# Nanobody variants against a DUF559 domain-containing protein

The starting design is a nanobody that sits against the C-terminal helix of a DUF559 domain-containing protein from *Aliivibrio*, using both its CDR loops and its framework.

Target: MTLIYNKSKHKTLRQKLRSEVPTAERVLWNKLRRNQLNVKFRRQYGIGRYVCDFYNAEYKLVIELDGDSHFTPEAENYDAIRNEYMRNLGMSVLRFTNQDIMNNINGVIEFILIHIDQLKSE

Starting nanobody: EVQLVESGGGLVQPGGSLTLSCAASGFTSDISVAAWYRQAPGKKRELVAGVVTAGNLYYMDSVKGRFTISRDNAKNSVYLQMNSLRAEDTAVYYCAALFKNLDIRAYWGQGTLVTVSS

This is the structural model for those sequences.
Amino acid sequence: MTLIYNKSKHKTLRQKLRSEVPTAERVLWNKLRRNQLNVKFRRQYGIGRYVCDFYNAEYKLVIELDGDSHFTPEAENYDAIRNEYMRNLGMSVLRFTNQDIMNNINGVIEFILIHIDQLKSE
Amino acid sequence: EVQLVESGGGLVQPGGSLTLSCAASGFTSDISVAAWYRQAPGKKRELVAGVVTAGNLYYMDSVKGRFTISRDNAKNSVYLQMNSLRAEDTAVYYCAALFKNLDIRAYWGQGTLVTVSS
Repeated sequence: MTLIYNKSKHKTLRQKLRSEVPTAERVLWNKLRRNQLNVKFRRQYGIGRYVCDFYNAEYKLVIELDGDSHFTPEAENYDAIRNEYMRNLGMSVLRFTNQDIMNNINGVIEFILIHIDQLKSE
Repeated sequence: EVQLVESGGGLVQPGGSLTLSCAASGFTSDISVAAWYRQAPGKKRELVAGVVTAGNLYYMDSVKGRFTISRDNAKNSVYLQMNSLRAEDTAVYYCAALFKNLDIRAYWGQGTLVTVSS
């Protein structure tokens, strides 16, 4: 009883500590939330049968984050089909790696700003 | 006033190469981020490649391994080396940039035409 209770308590603490380590998605969301770029983004937004990491409805802008497993032939084929579906709906897609986010968040944000400015002129 | 001027476009055979240049003029600071966009006839303008101050690079999937973006802050210039050109690369190419220590608005060039045809 006591050992199981203490083990469960330690696991909860370890889980809490792991949940406080930022992921690339959390890092980017902290920069996008609350209209910080003068546009509204939503997280985990459904478009048809797909779920997008971030979406802006005003400019139909999708932002996708690629995980480490993203660079397999199977993942690349799935992404090609998914990207074609999004393009047929008139969506603009920006794709970043976790490394882009974790190592250069400011550059990612500046890229998004340039792209939003381009979309405004359409 | 700040201006971006693209050059280096033209007619080229499939499989050929071109180097596009984008020169900033007027009062400027260093380029913080630059990008190349392209617009084919009847299509929306699309992001082709980009570079940020820290040296991180972006390329759209269809140009990876064929195109290389670079910049030279001493000349306030951005380059796009285009190799193994294909007919689908035919478009007007536009340079866009943000500058360090200026407003957070993007500056755009007027475009340079690239035609890939036999």

Numbering is sequential along each chain and follows no antibody scheme. The nanobody's V33, L47, Y58 and L98 gather around the target's E110, F111 and I114, while its V52 lies over target G107. Further along, nanobody Y37 and W108 hydrogen-bond to target H115 and D117, respectively, and nanobody A106 rests against target I114 and D117. Framework residues R45 and K44 reach the target's Q118 and E122.

All structures and changes in binding described here come from prediction, not measurement. Each step makes one or more substitutions in the template, meaning the best design so far.

## 1. V52→I

V52→I in CDR2 is predicted to strengthen binding greatly. Valine meets only the target's G107, whereas isoleucine also reaches F111. Glycine leaves room on a helix surface, and the extra carbon probably fills that space beside the aromatic ring. This variant becomes the template.

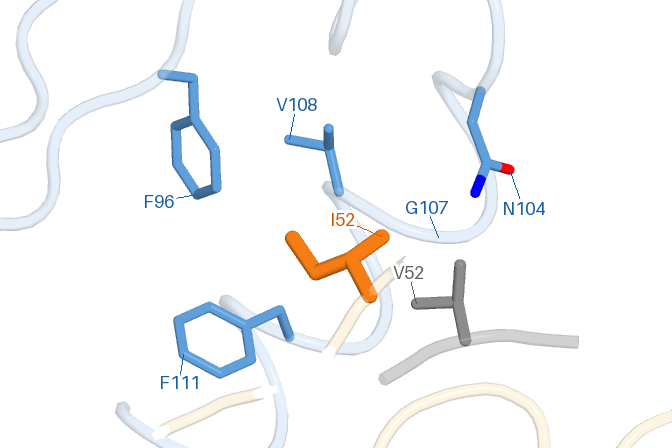
V52→I near target G107 and F111, with the old side chain in gray, the new one in orange and target residues in blue. The close-ups each come from a single predicted structure, whose polar contacts are dashed; a bond that most other predictions lack is treated as absent in the text.

## 2. A106→Y

A106→Y in CDR3 is expected to hurt badly. Alanine fits against target I114 and D117, but with tyrosine the nanobody cannot be placed reliably. The ring may be too large for this close approach. The template keeps alanine.

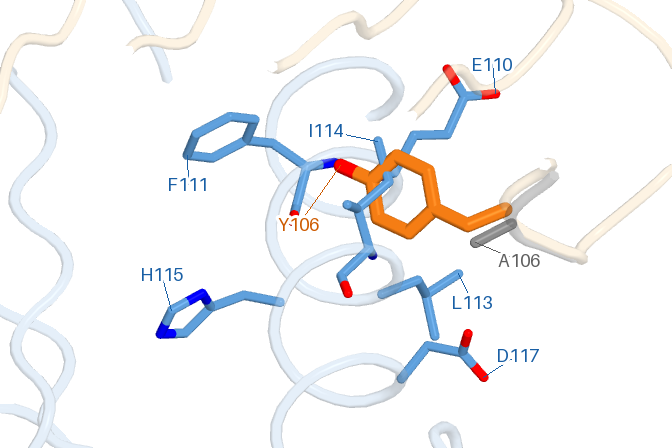
A106→Y, with the variant laid onto the template's pose, near target I114 and D117.

## 3. V33→L and G50→Y

Together, V33→L in CDR1 and G50→Y in CDR2 are predicted to weaken binding sharply. The nanobody adopts a different pose, in which its residue 33 trades target G107 and E110 for H115 and Q118. Its G50 only grazes target F111, while Y50 lies against I114. The added bulk seems incompatible with the original seating, though this step cannot apportion the blame. Neither substitution is kept.

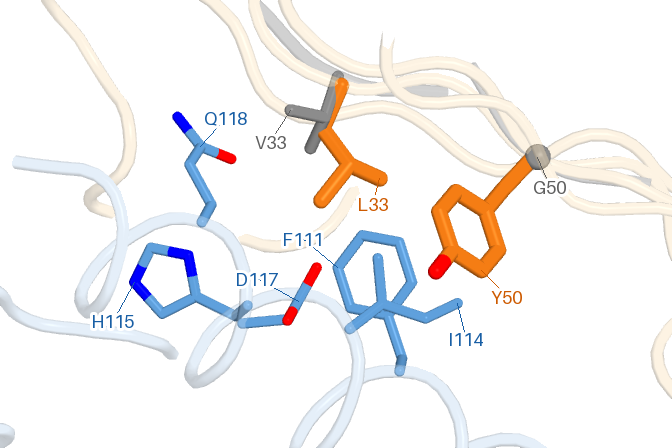
V33→L and G50→Y, with the old binder laid onto the new pose, near target F111, I114, H115 and Q118.

## 4. A34→L

With A34→L in CDR1, predicted binding is much weaker. Alanine is just within reach of target F111 and I114, and the leucine variant yields no trustworthy arrangement of the complex. Slight contact need not mean spare room, and leucine may crowd the interface or the nanobody's own fold. Alanine stays.

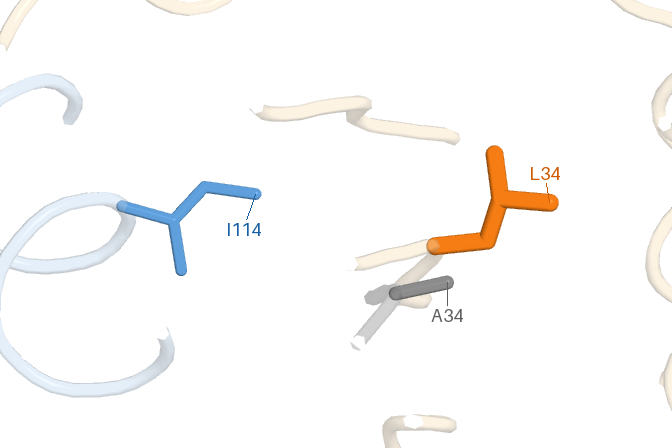
A34→L shown with target I114.

## 5. Y58→R

The CDR2 substitution Y58→R is expected to hurt considerably. In the template, tyrosine hydrogen-bonds to the backbone of target R95 and leans against R95, F96 and F111. Arginine preserves the backbone bond and forms a salt bridge with target D100, but gives up that packing. The charge pair apparently cannot replace an aromatic ring beside the phenylalanines, so tyrosine is retained.

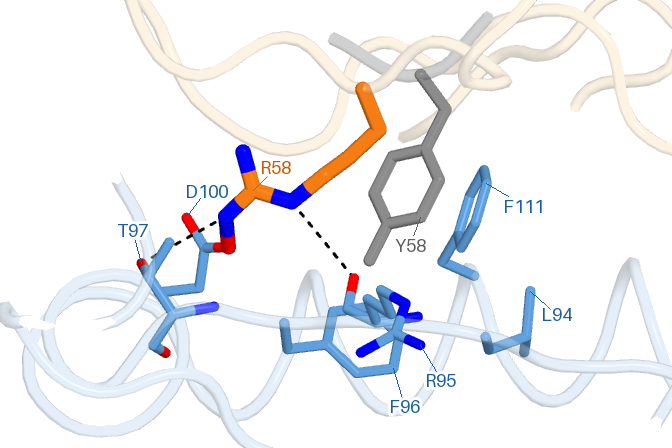
Y58→R beside target R95, F96, D100 and F111.

## 6. A96→L

At the base of CDR3, A96→L is predicted to weaken binding markedly. Alanine makes only glancing contact with target I114. The leucine variant has no dependable pose, so crowding is plausible but there are no contacts to confirm it. The template is unchanged.

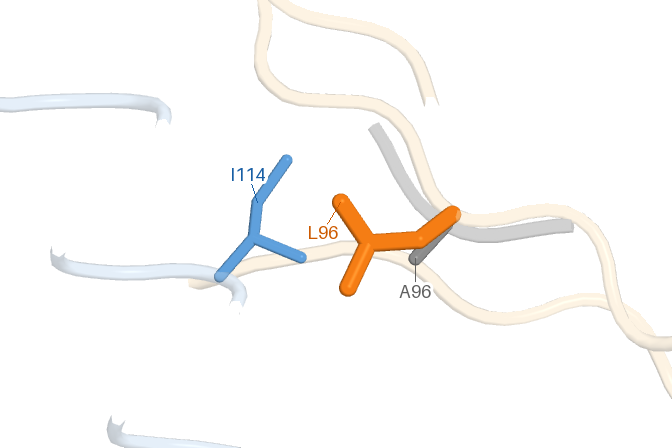
A96→L shown with target I114.

## 7. A34→V

A34→V is expected to hurt binding. Valine still brushes target F111 but loses alanine's faint contact with I114; elsewhere, nanobody T53 meets target N104. The penalty is smaller than with leucine, consistent with a position that tolerates side chains less well as they grow. Alanine again stays.

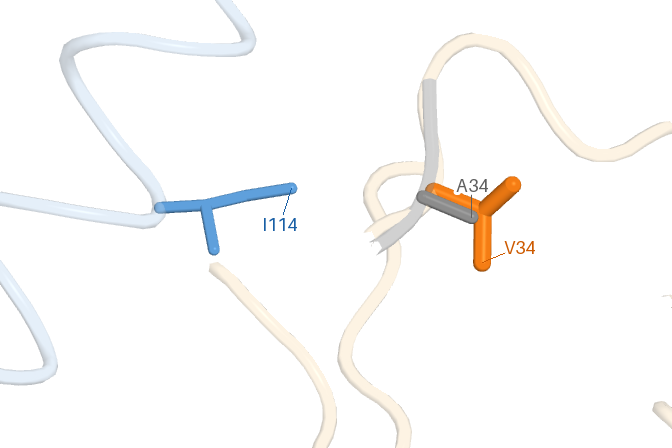
A34→V shown with target I114.

## 8. G50→A

G50→A is predicted to weaken binding substantially. The new methyl group presses against target F111, which glycine scarcely reaches, so the contacts alone would suggest a gain. Perhaps the ring needs the space that glycine leaves, which would also fit the result with tyrosine in step 3. Glycine is kept.

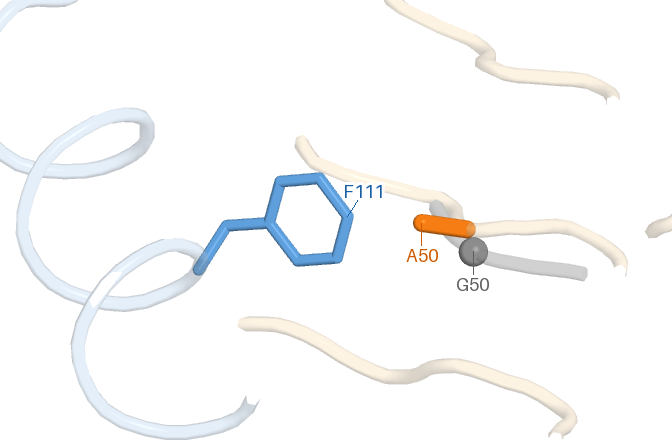
G50→A beside target F111.

## 9. I52→Y

A large loss of binding is predicted for I52→Y. Tyrosine retains isoleucine's contacts with target G107 and F111 and extends to F96, D100 and V108. That wider reach does not explain the loss, although the ring may fit poorly in a space suited to a smaller aliphatic group. Isoleucine remains.

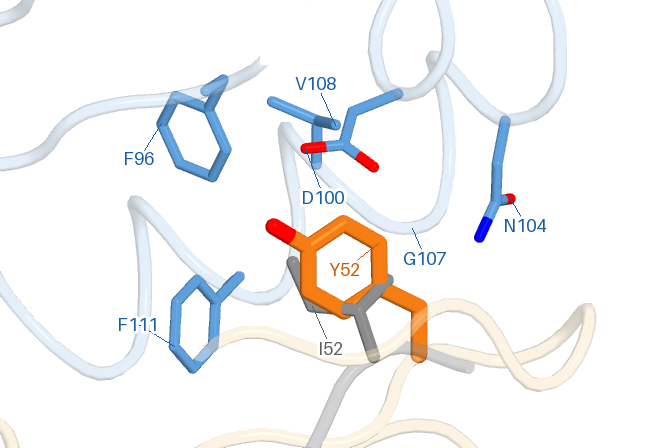
I52→Y among target F96, D100, G107, V108 and F111.

## 10. I52→G

Removing the side chain with I52→G is expected to hurt. Glycine no longer covers target G107 and only skims E110 and F111. Nanobody L47 moves from target F111 to L94, and nanobody S32 and L98 lose target E110, which hydrogen-bonds to nanobody T53 instead. Isoleucine appears to help seat the surrounding interface, and it stays in the template.

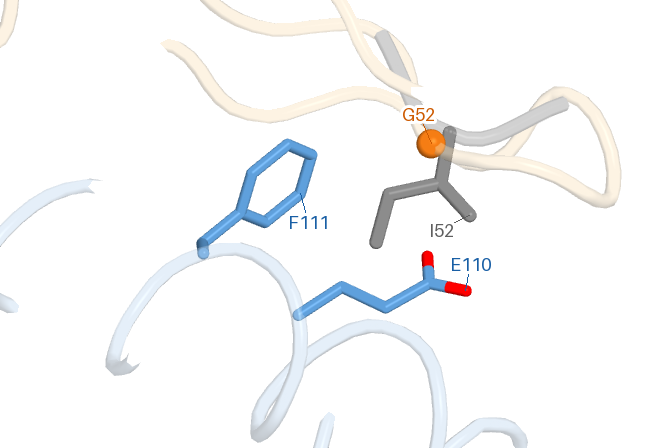
I52→G, with the old binder laid onto the new pose, near target E110 and F111.

## 11. L98→I

In CDR3, L98→I is predicted to strengthen binding. Both isomers rest against target E110 and I114, and the new contact lies elsewhere, between nanobody T53 and target N104. Branching closer to the backbone may improve the fit or steady the loop, but the contacts leave the cause open. I98 is carried forward.

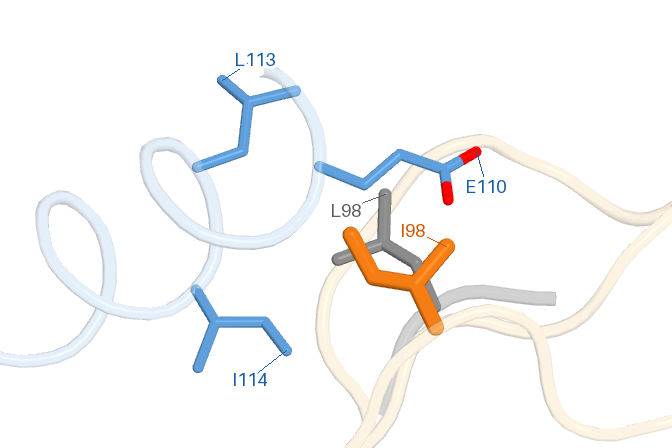
L98→I beside target E110, L113 and I114.

## 12. V33→Y and I98→Y

Pairing V33→Y with I98→Y is expected to hurt severely. In the template, these residues meet at target E110, with valine also covering G107 and isoleucine I114. With both tyrosines, the nanobody's placement becomes uncertain. The rings may overfill this area, though either could be responsible, and neither is kept.

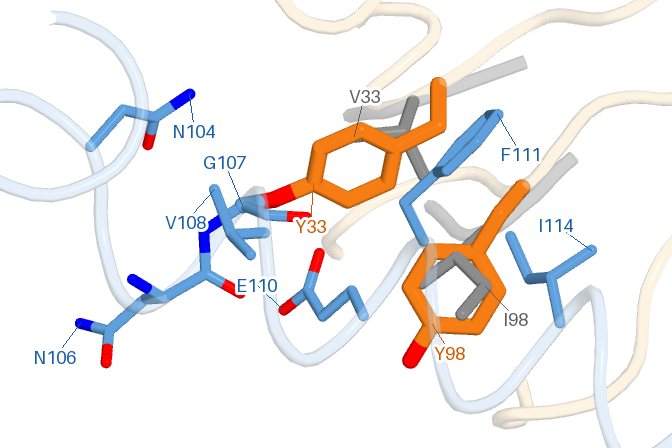
V33→Y and I98→Y near target G107, E110, F111 and I114.

## 13. N56→D and I98→L

N56→D in CDR2, combined with I98→L, is predicted to weaken binding greatly. Asparagine hydrogen-bonds to target D100, whereas aspartate holds no lasting contact, plausibly because the carboxylates repel. Leucine still meets target E110 and I114, but the pose shifts. Nanobody V33 gains target F111 and I114, while nanobody Y37, T53 and Y58 lose contacts with target H115, N104 and the V93 backbone, respectively. Reversing step 11 probably explains part of the loss, and the new charge may add to it. The template stands.

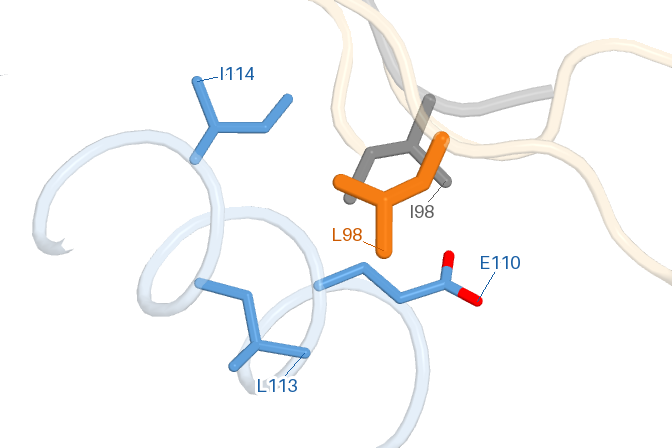
The I98→L substitution beside target E110, L113 and I114.

## 14. G55→E and N56→S

The neighbouring substitutions G55→E and N56→S are expected to help. Serine keeps a hydrogen bond to target D100 and adds one to N104. Glutamate just grazes D100, where glycine has no stable contact, and nanobody I52 takes over from T53 against target N104. Serine's bonding is an attractive explanation, but neither substitution is tested alone. Both enter the template.

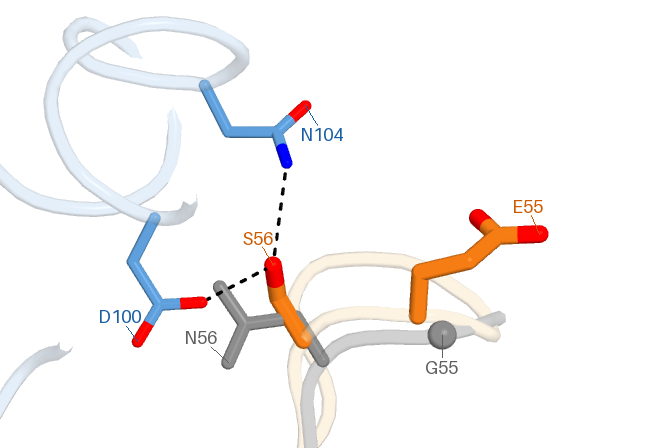
G55→E and N56→S near target D100 and N104.

## 15. I104→L and A106→P

I104→L with A106→P, both in CDR3, leaves predicted binding essentially unchanged. Leucine settles against target E110 and L113, which isoleucine only brushes, and proline preserves alanine's contacts with target I114 and D117. Compact proline seems to be tolerated, although opposing effects could cancel. The pair is not adopted.

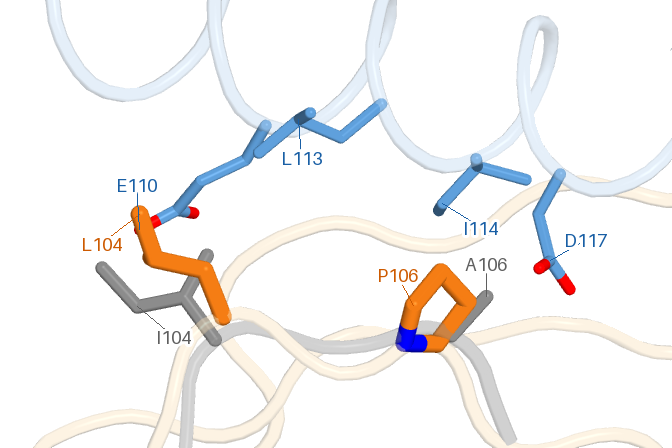
I104→L and A106→P along target E110, L113, I114 and D117.

## 16. V33→F and I52→N

Binding is predicted to be far weaker with V33→F and I52→N. In the template, valine contacts target G107 and E110, while isoleucine spans N104, G107, V108 and F111. The variant finds no convincing pose. Bulk at nanobody position 33, a polar amide on a largely hydrophobic patch, or both could be the cause. Neither is kept.

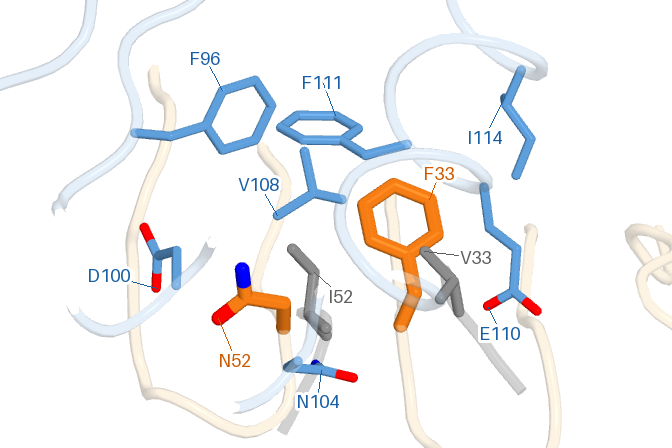
V33→F and I52→N near target N104, V108, E110 and F111.

## 17. A106→M

A106→M is expected to hurt a great deal. Alanine's fit against target I114 and D117 gives way to a complex too uncertain to interpret. Flexible methionine fares like tyrosine, while proline appears acceptable, which points to a size limit. Alanine is retained.

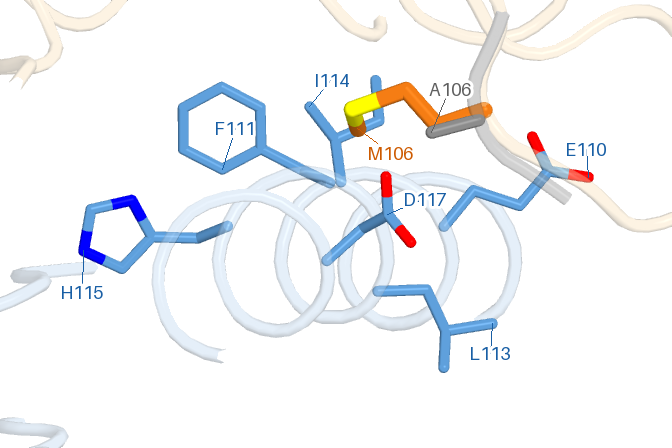
A106→M, with the variant laid onto the template's pose, near target I114 and D117.

## 18. S56→H and I98→K

S56→H together with I98→K is predicted to weaken binding. Histidine bonds to target D100 but lacks serine's bond to N104. Lysine keeps contact with target E110 and I114, reaches L113 and forms a salt bridge with E110. Meanwhile, nanobody V33 gains target I114 and nanobody I52 loses target N104. Losing N104 or partly burying a charge may outweigh the salt bridge, but the effects cannot be separated. The template is unchanged.

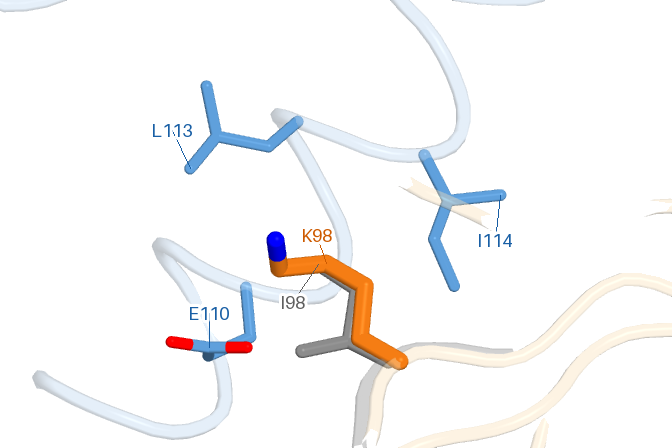
The I98→K substitution beside target E110, L113 and I114.

## The final design and what the target favors

The best design is the template from step 14, carrying V52→I, G55→E, N56→S and L98→I. It is predicted to bind much more strongly than the start, and its interface is modelled with confidence.

Final nanobody: EVQLVESGGGLVQPGGSLTLSCAASGFTSDISVAAWYRQAPGKKRELVAGVITAESLYYMDSVKGRFTISRDNAKNSVYLQMNSLRAEDTAVYYCAAIFKNLDIRAYWGQGTLVTVSS

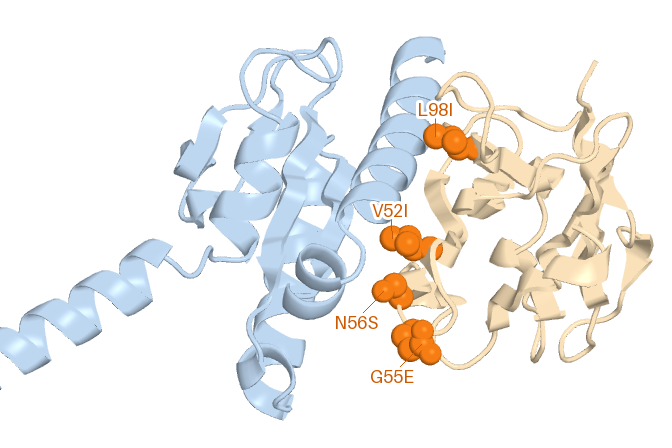
The final complex, with the target in pale blue, the nanobody in pale orange and the side chains that differ from the start as orange spheres.

The predictions favor a closely fitted hydrophobic surface over the target's G107, V108, F111 and I114. On the nanobody, that means medium-sized branched side chains at V33, I52 and I98, with L47 and an aromatic Y58 against target F111.

Polar contacts border this patch. A small hydrogen-bonding residue at nanobody position 56, favored here as serine alongside E55, engages target D100 and N104, and nanobody S32 bonds to target E110. Framework residues Y37, K44, R45 and W108 hold the target's C-terminal end, although no step tests alternatives to them.

The predictions also favor keeping the nanobody's A34, G50 and A96 small and its position 106 compact. They disfavor tyrosine or glycine at 52 and arginine at 58. On the less direct evidence of paired substitutions, they also disfavor larger residues at 33, aspartate or histidine at 56, and tyrosine or lysine at 98. On this surface, extra contacts or a new salt bridge appear to count for less than a side chain that fits the space available.